The target was an acyl carrier protein from Bacillaceae.

Target sequence: MINQEKKDHILSLIAEIADIQKDDIKDESTFEEIGMDSLMALELAVRIEREFEVFIQEEELMNLRKVEDVFLFVEQGGFID

Starting nanobody binder, numbered sequentially along the chain: QVQLVESGGGLVQAGGSLRLSCAASGFTFSLNGFHWYRQAPGKEREWVAAISARTGKTHYADSVKGRFTISRDNAKNTVYLQMNSLKPEDTAVYYCNVRAYSDDDVVGLYWGQGTQVTVSA

Co-folded model of the target and the binder:
């Protein structure tokens, strides 16, 4: 289970990158709904890899569509078998 | 300007070894994780290995686990892929890959030009 501290940190990154309020983001929010375009998603990937020491393959990045997808990815340590 | 340059490829017999290098410039090397990918003729590009940004944690595709080792030298801004016990199916162009902010603070996805590895039976 991803802990609340990591979850809050991820939400703060998304809010910063998408220039929105953290409280406006729900777990089920889609990147489209919160205005996250492909360049913003790339920026998020850089920050997540750096700060959580995880690995994001290109195919995995393309499959991140919702905020909760990021939580699950970080919880798994960056790779799905 | 971000630049990745692979080297060290070549022709080798099955069972042999090669060490690939990826020289990087134009961004802060030590803040980023790196990946190796490979692409055989007529096939999709395939992920091979990764090394993390800070602690040097490594991860490998099942097909290379135990035979390949990714490493980094932050003082030389270089990532390595040591390939041992090579098999004909390892034949491919090998690419290093990074997602990074450039020295101009522009985020980007960067690939090297690739280095050919050919493993003969």

All structures and outcomes described here were computed, and no affinity was measured.

## Round 1: Arginine at position 101

When p.Tyr101Arg was introduced into CDR3 of the starting design, predicted binding declined sharply. The tyrosine had hydrogen-bonded to target Glu43 and packed against Glu43 and Val46. The arginine could not be placed reliably, so the contacts offered little explanation, although a flexible chain may have been a poor substitute for a rigid ring. The change was discarded.

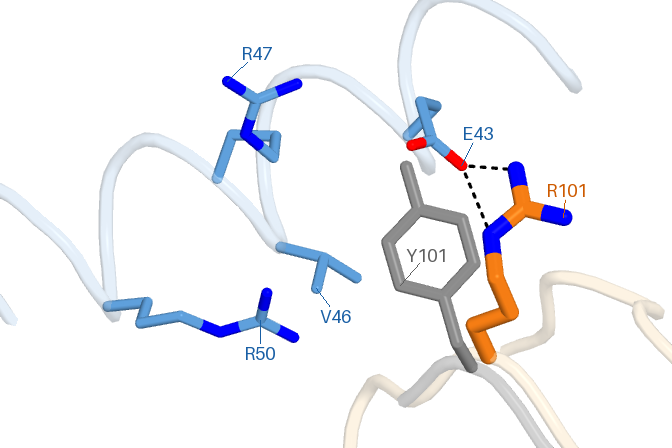
The p.Tyr101Arg change near target Glu43, Val46, Arg47 and Arg50, with the old side chain in gray, the new one in orange and target residues in blue. Dashes in these pictures mark polar contacts in a single prediction; the text goes by what most predictions agree on, which may be fewer bonds.

## Round 2: Alanine at position 33

Taken alone, the p.Gly33Ala variant was predicted to bind more tightly than the starting design. Gly33, in CDR1, had made no consistent contact, whereas alanine packed against target Glu49. Its methyl group probably filled a small gap and may also have stiffened the backbone. This variant became the best design so far.

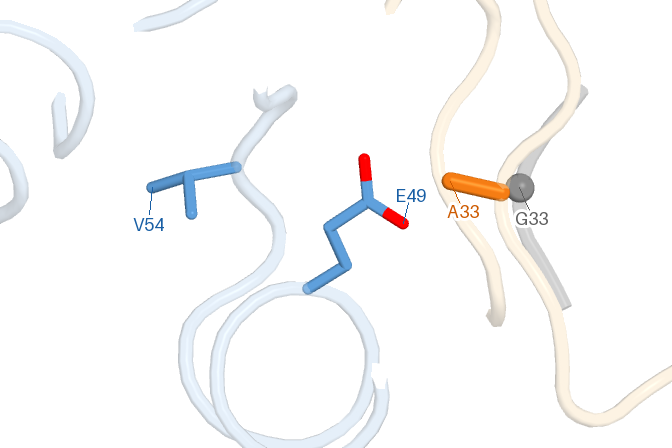
The p.Gly33Ala change with target Glu49 and Val54.

## Round 3: Phenylalanine at position 35

For this binder, p.His35Phe greatly hindered modelled binding. The CDR1 histidine had hydrogen-bonded to target Glu49 and rested against Phe55 and Ile56. Phenylalanine, whose ring has no hydrogen-bond donor, kept only the Phe55 contact.

Binder Ala33 also lost touch with target Glu49, and binder Arg99 lost its packing on Ile56 and its salt bridge to Glu58. A new salt bridge from binder Arg45 to target Glu58 evidently did not compensate, and histidine was retained.

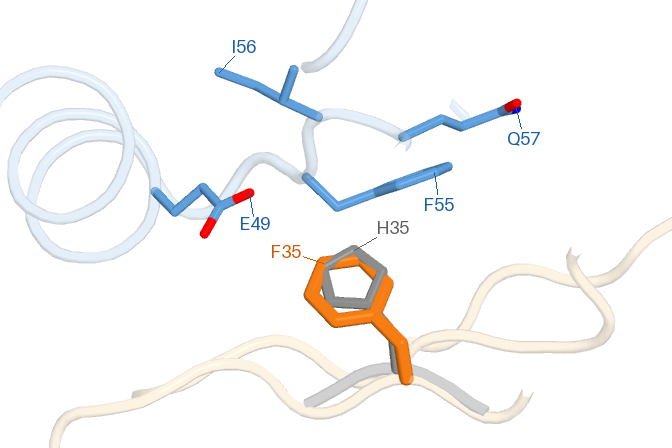
The p.His35Phe change with target Glu49, Phe55, Ile56 and Gln57.

## Round 4: Glutamate at position 31

The predicted outcome of p.Leu31Glu was a more stable complex. Leu31, in CDR1, had packed against target Arg50 and hydrogen-bonded to it through the backbone. Glutamate kept the packing and exchanged that bond for a salt bridge. Although the target was acidic overall, this site offered a positive charge, and pairing with it probably explained the gain. The best design so far now carried Glu31 and Ala33.

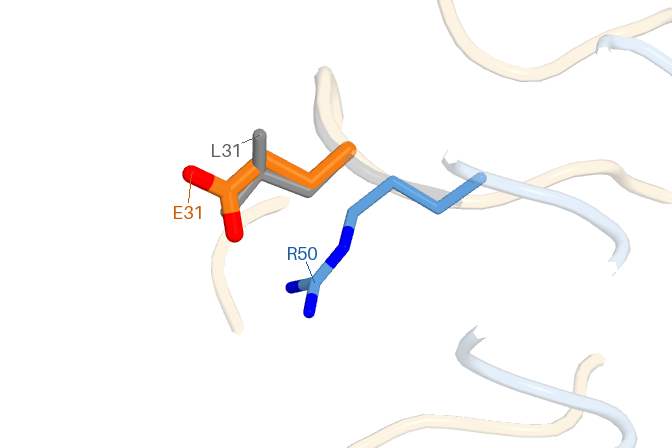
The p.Leu31Glu change with target Arg50.

## Round 5: Aspartate at position 51

With p.Ile51Asp introduced into the best design so far, computed binding declined. Either side chain at this CDR2 position only grazed target Phe55, so the effect was probably indirect. Binder Ala33 gained contact with Phe55, but binder His35 stopped packing on target Ile56, and binder Ser52 on target Glu53. Isoleucine here commonly faces the nanobody core, where a charge could have unsettled the neighbouring loops. The change was set aside.

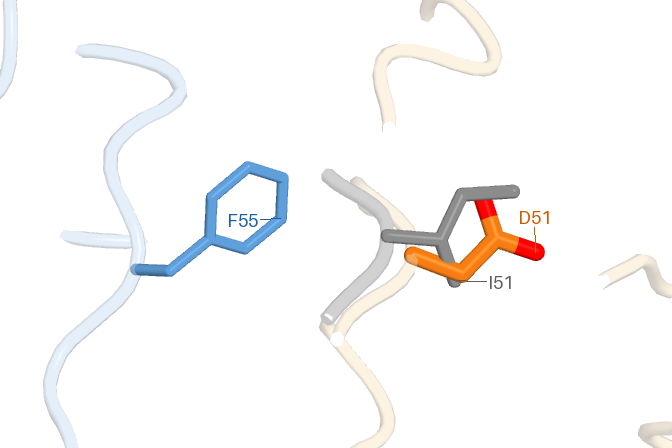
The p.Ile51Asp change with target Phe55.

## Round 6: Phenylalanine at position 109

On its own, p.Leu109Phe was expected to bind far less tightly than the best design so far. The CDR3 leucine had packed on target Leu42, and phenylalanine kept this contact while also reaching Glu58. However, binder Arg99 lost its packing on target Ile56, and binder Tyr101 its hydrogen bond to target Glu43. The larger ring may have displaced the loop, and leucine was kept.

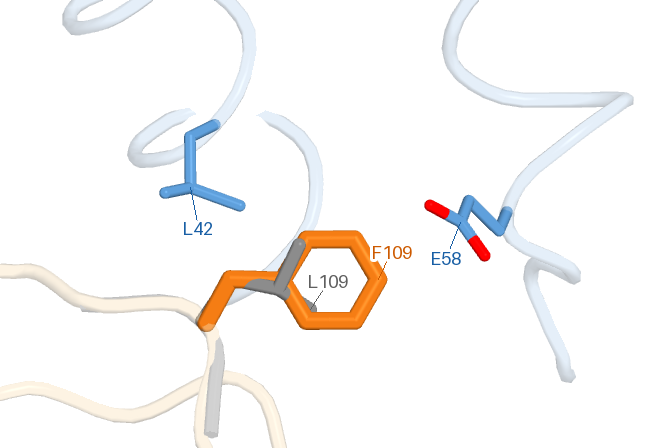
The p.Leu109Phe change with target Leu42 and Glu58.

## Round 7: Methionine at position 35

In this binder, p.His35Met was predicted to hinder binding severely. Methionine preserved the packing on target Phe55 and Ile56 and added Gln57, but lacked the hydrogen bond to Glu49. In CDR2, binder Arg54 lost its salt bridge to target Glu53 and lay near the like-charged target Arg50. As with phenylalanine, nonpolar packing apparently could not replace the histidine's polar contact, and the variant was dropped.

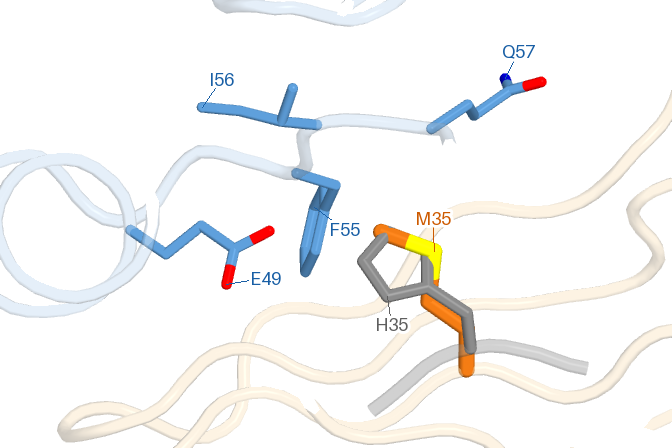
The p.His35Met change with target Glu49, Phe55, Ile56 and Gln57.

## Round 8: Leucine at position 33

The modelled effect of p.Ala33Leu was a large destabilization of the complex. Leucine touched target Glu49, as alanine had, and extended to Phe55. Binder Glu31 gained a backbone hydrogen bond to target Arg50, but binder His35 lost its packing on Phe55 and Ile56, and binder Arg54 its salt bridge to Glu53. Together with the glycine result, this suggested room for a methyl group but not for a bulky branch. Alanine remained.

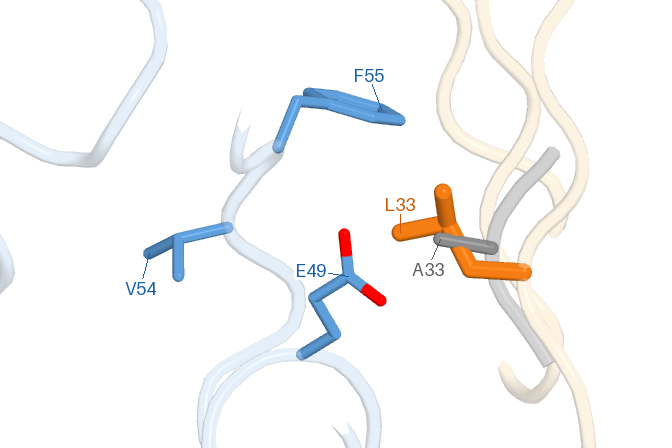
The p.Ala33Leu change with target Glu49, Val54 and Phe55.

## Round 9: Glutamate at position 54

When p.Arg54Glu entered the best design so far, predicted binding weakened. The CDR2 arginine had packed against target Glu53, formed a salt bridge with it and hydrogen-bonded to the backbone of target Arg50. Glutamate lost these interactions, keeping only the bond from its own backbone to Glu53, and placed a negative charge beside that acidic residue. Attraction had probably turned to repulsion, and the change was not adopted.

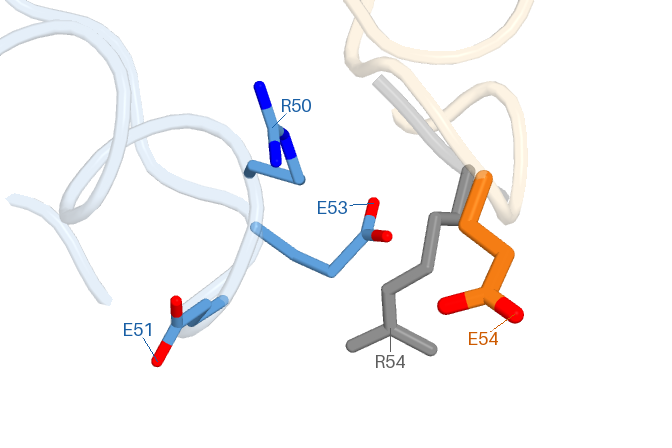
The p.Arg54Glu change with target Arg50, Glu51 and Glu53.

## Round 10: Histidine at position 101

Taken alone, the p.Tyr101His variant was predicted to bind less tightly than the best design so far. Histidine reproduced the tyrosine's hydrogen bond to target Glu43 and its packing on Glu43 and Val46, although binder Val107 no longer touched Glu43. Such similar contacts explained the decline only in part; the smaller ring may have covered the helix less fully. Tyrosine was retained.

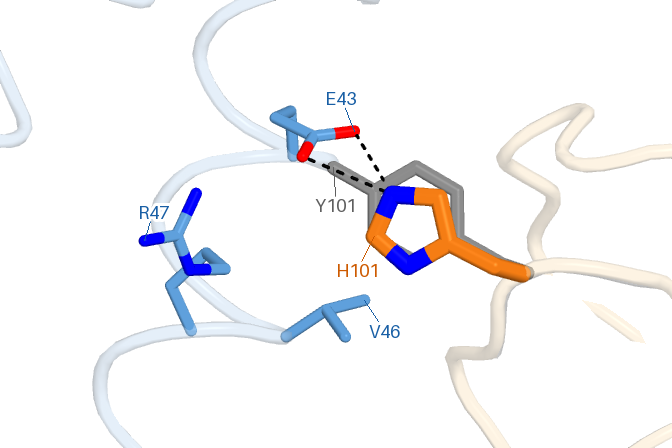
The p.Tyr101His change with target Glu43, Val46 and Arg47.

## Round 11: Alanine at position 52

For this binder, p.Ser52Ala hindered computed binding. The CDR2 serine had hydrogen-bonded to target Glu53 and packed against Glu53 and Phe55, whereas alanine touched only Phe55. The backbones of binder Arg54 and Thr55 also lost their hydrogen bonds to Glu53. The serine hydroxyl therefore seemed to organize a small network around the target carboxylate, and it stayed in the design.

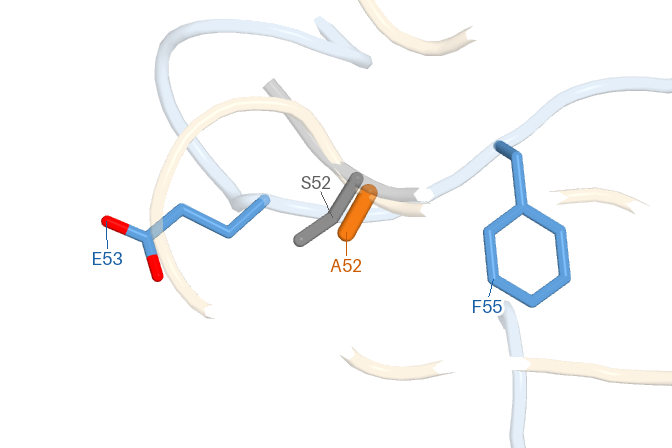
The p.Ser52Ala change with target Glu53 and Phe55.

## Round 12: Tryptophan at position 99

The predicted outcome of p.Arg99Trp was a less stable complex. The CDR3 arginine had packed on target Leu42, Ala45 and Ile56, formed a salt bridge with Glu49 and hydrogen-bonded to the Ile56 backbone. Tryptophan kept that backbone bond and spread across Leu42, Ala45, Val46, Glu49, Glu58 and Leu61, but gave up the salt bridge.

Binder Tyr101 also lost its hydrogen bond to target Glu43, and binder Leu109 its contact with target Leu42. Broader packing apparently did not repay the lost charge and the disturbance to the loop, so arginine remained.

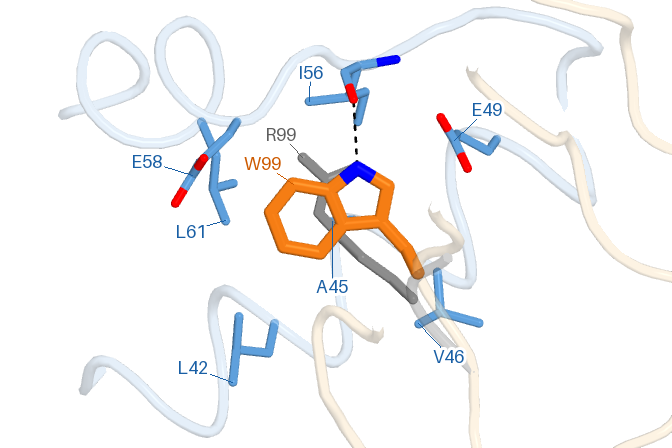
The p.Arg99Trp change with target Leu42, Ala45, Val46, Glu49, Ile56, Glu58 and Leu61.

## Round 13: Asparagine at position 101

Once p.Tyr101Asn was introduced into the best design so far, modelled binding declined. Asparagine still hydrogen-bonded to target Glu43, but no longer packed against Glu43 or Val46. The bond alone thus seemed insufficient without a ring lying on the helix, and the change was discarded.

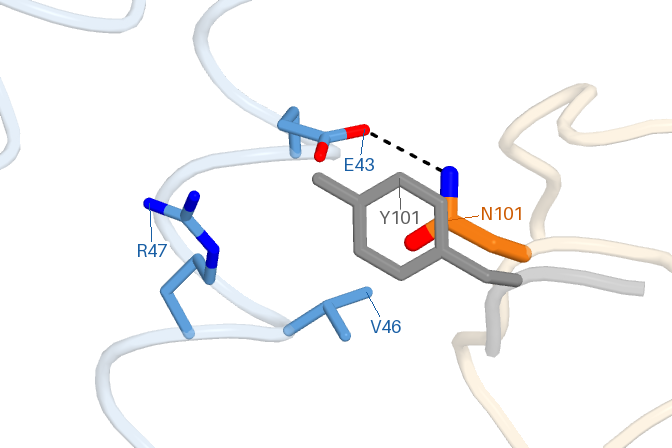
The p.Tyr101Asn change with target Glu43, Val46 and Arg47.

## Round 14: Tryptophan at position 35

By itself, the p.His35Trp variant was expected to bind much less tightly than the best design so far. Tryptophan packed on target Phe55, Ile56, Gln57 and Phe79 but, despite its ring nitrogen, did not hydrogen-bond to Glu49 as histidine had. Binder Arg54 gained a bond to the backbone of target Glu51.

Meanwhile, binder Ala33 lost contact with target Glu49, framework Trp47 with target Gln57, and framework Tyr37 lost its bond to the target's Glu58 backbone. Bulk may have contributed, but the loss shared with phenylalanine and methionine was the Glu49 hydrogen bond. Histidine was again kept.

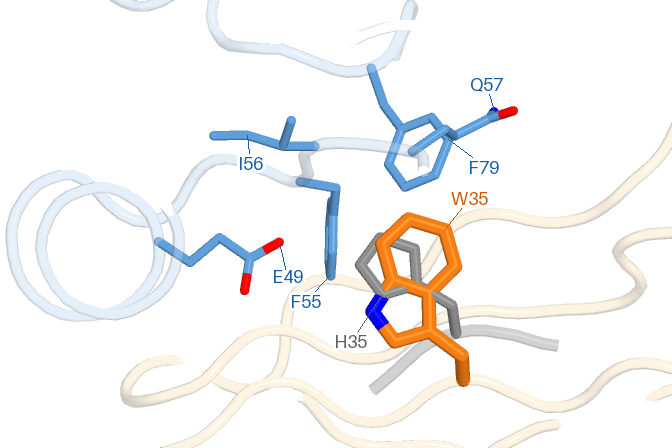
The p.His35Trp change with target Glu49, Phe55, Ile56, Gln57 and Phe79.

## Round 15: Leucine at position 101

In this binder, p.Tyr101Leu greatly hindered predicted binding. Leucine kept neither the hydrogen bond to target Glu43 nor the packing on Glu43 and Val46, and made no lasting contact. Histidine and asparagine, which preserved the bond, had cost less, suggesting that this site needed a well-placed donor as well as a packing surface. The variant was not carried forward.

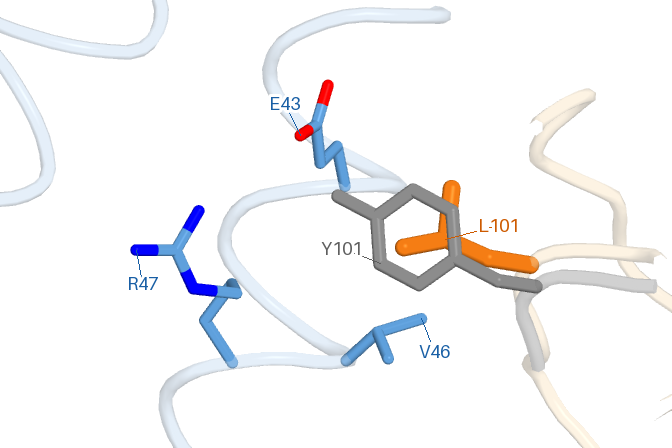
The p.Tyr101Leu change with target Glu43, Val46 and Arg47.

## Round 16: Isoleucine at position 107

The computed effect of p.Val107Ile was to destabilize the complex. The CDR3 valine had packed on target Leu39, Leu42 and Glu43, and isoleucine kept all of these while adding Val46. The contacts did not account for the decline, although the extra carbon may have strained an already close fit. Valine was retained.

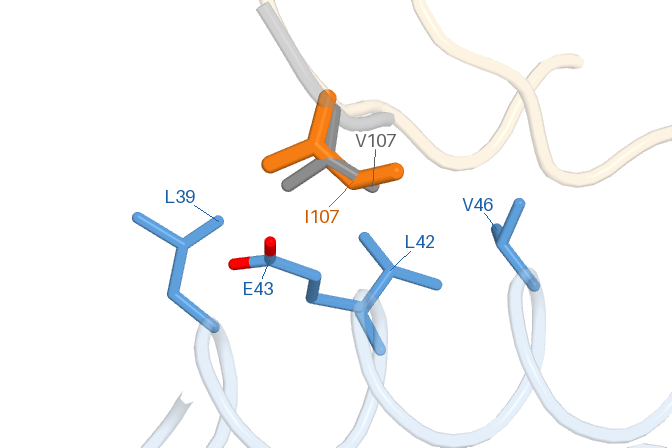
The p.Val107Ile change with target Leu39, Leu42, Glu43 and Val46.

## The final design and the target's preferences

The best design overall was p.Leu31Glu + p.Gly33Ala. It was predicted to bind far better than the starting nanobody, with moderate confidence in the modelled interface.

Final sequence: QVQLVESGGGLVQAGGSLRLSCAASGFTFSENAFHWYRQAPGKEREWVAAISARTGKTHYADSVKGRFTISRDNAKNTVYLQMNSLKPEDTAVYYCNVRAYSDDDVVGLYWGQGTQVTVSA

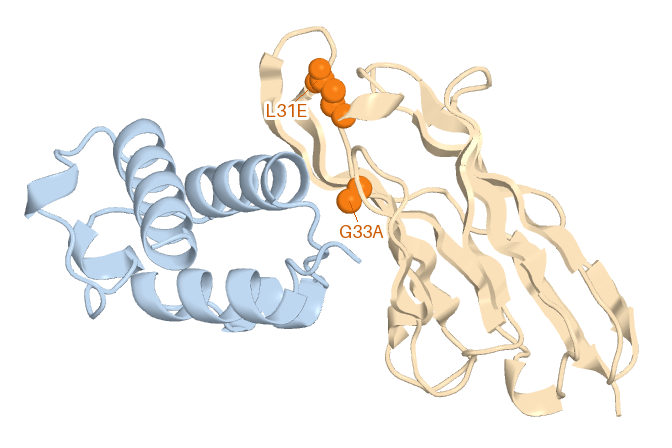
The whole final complex, with the target in pale blue, the binder in pale orange and the side chains at p.Leu31Glu + p.Gly33Ala as orange spheres.

The predictions favored a binder that gave each charged target residue a suitable partner. Target Glu49 was best served by a hydrogen bond from binder His35, a salt bridge from Arg99 and a small side chain, alanine, at position 33. Target Glu53 called for a hydroxyl at binder position 52 and a positive charge at 54, while target Arg50 suited an acidic residue at 31. Target Glu43 and Val46 were best matched by binder Tyr101, which combined a donor with a broad ring.

Nonpolar contacts completed the interface. Modest aliphatic side chains at binder positions 107 and 109 suited the patch around target Leu42, and binder Ala50, Lys57 and His59, which were never varied, lay against target Phe55.

The predictions argued against a negative charge at binder position 51 or 54, against giving up polar contacts with the target's glutamates, and against going beyond alanine to a bulky residue at 33 or adding bulk at 35, 99, 107 or 109. Those larger side chains touched more of the target yet weakened predicted binding, usually while neighbouring contacts were lost.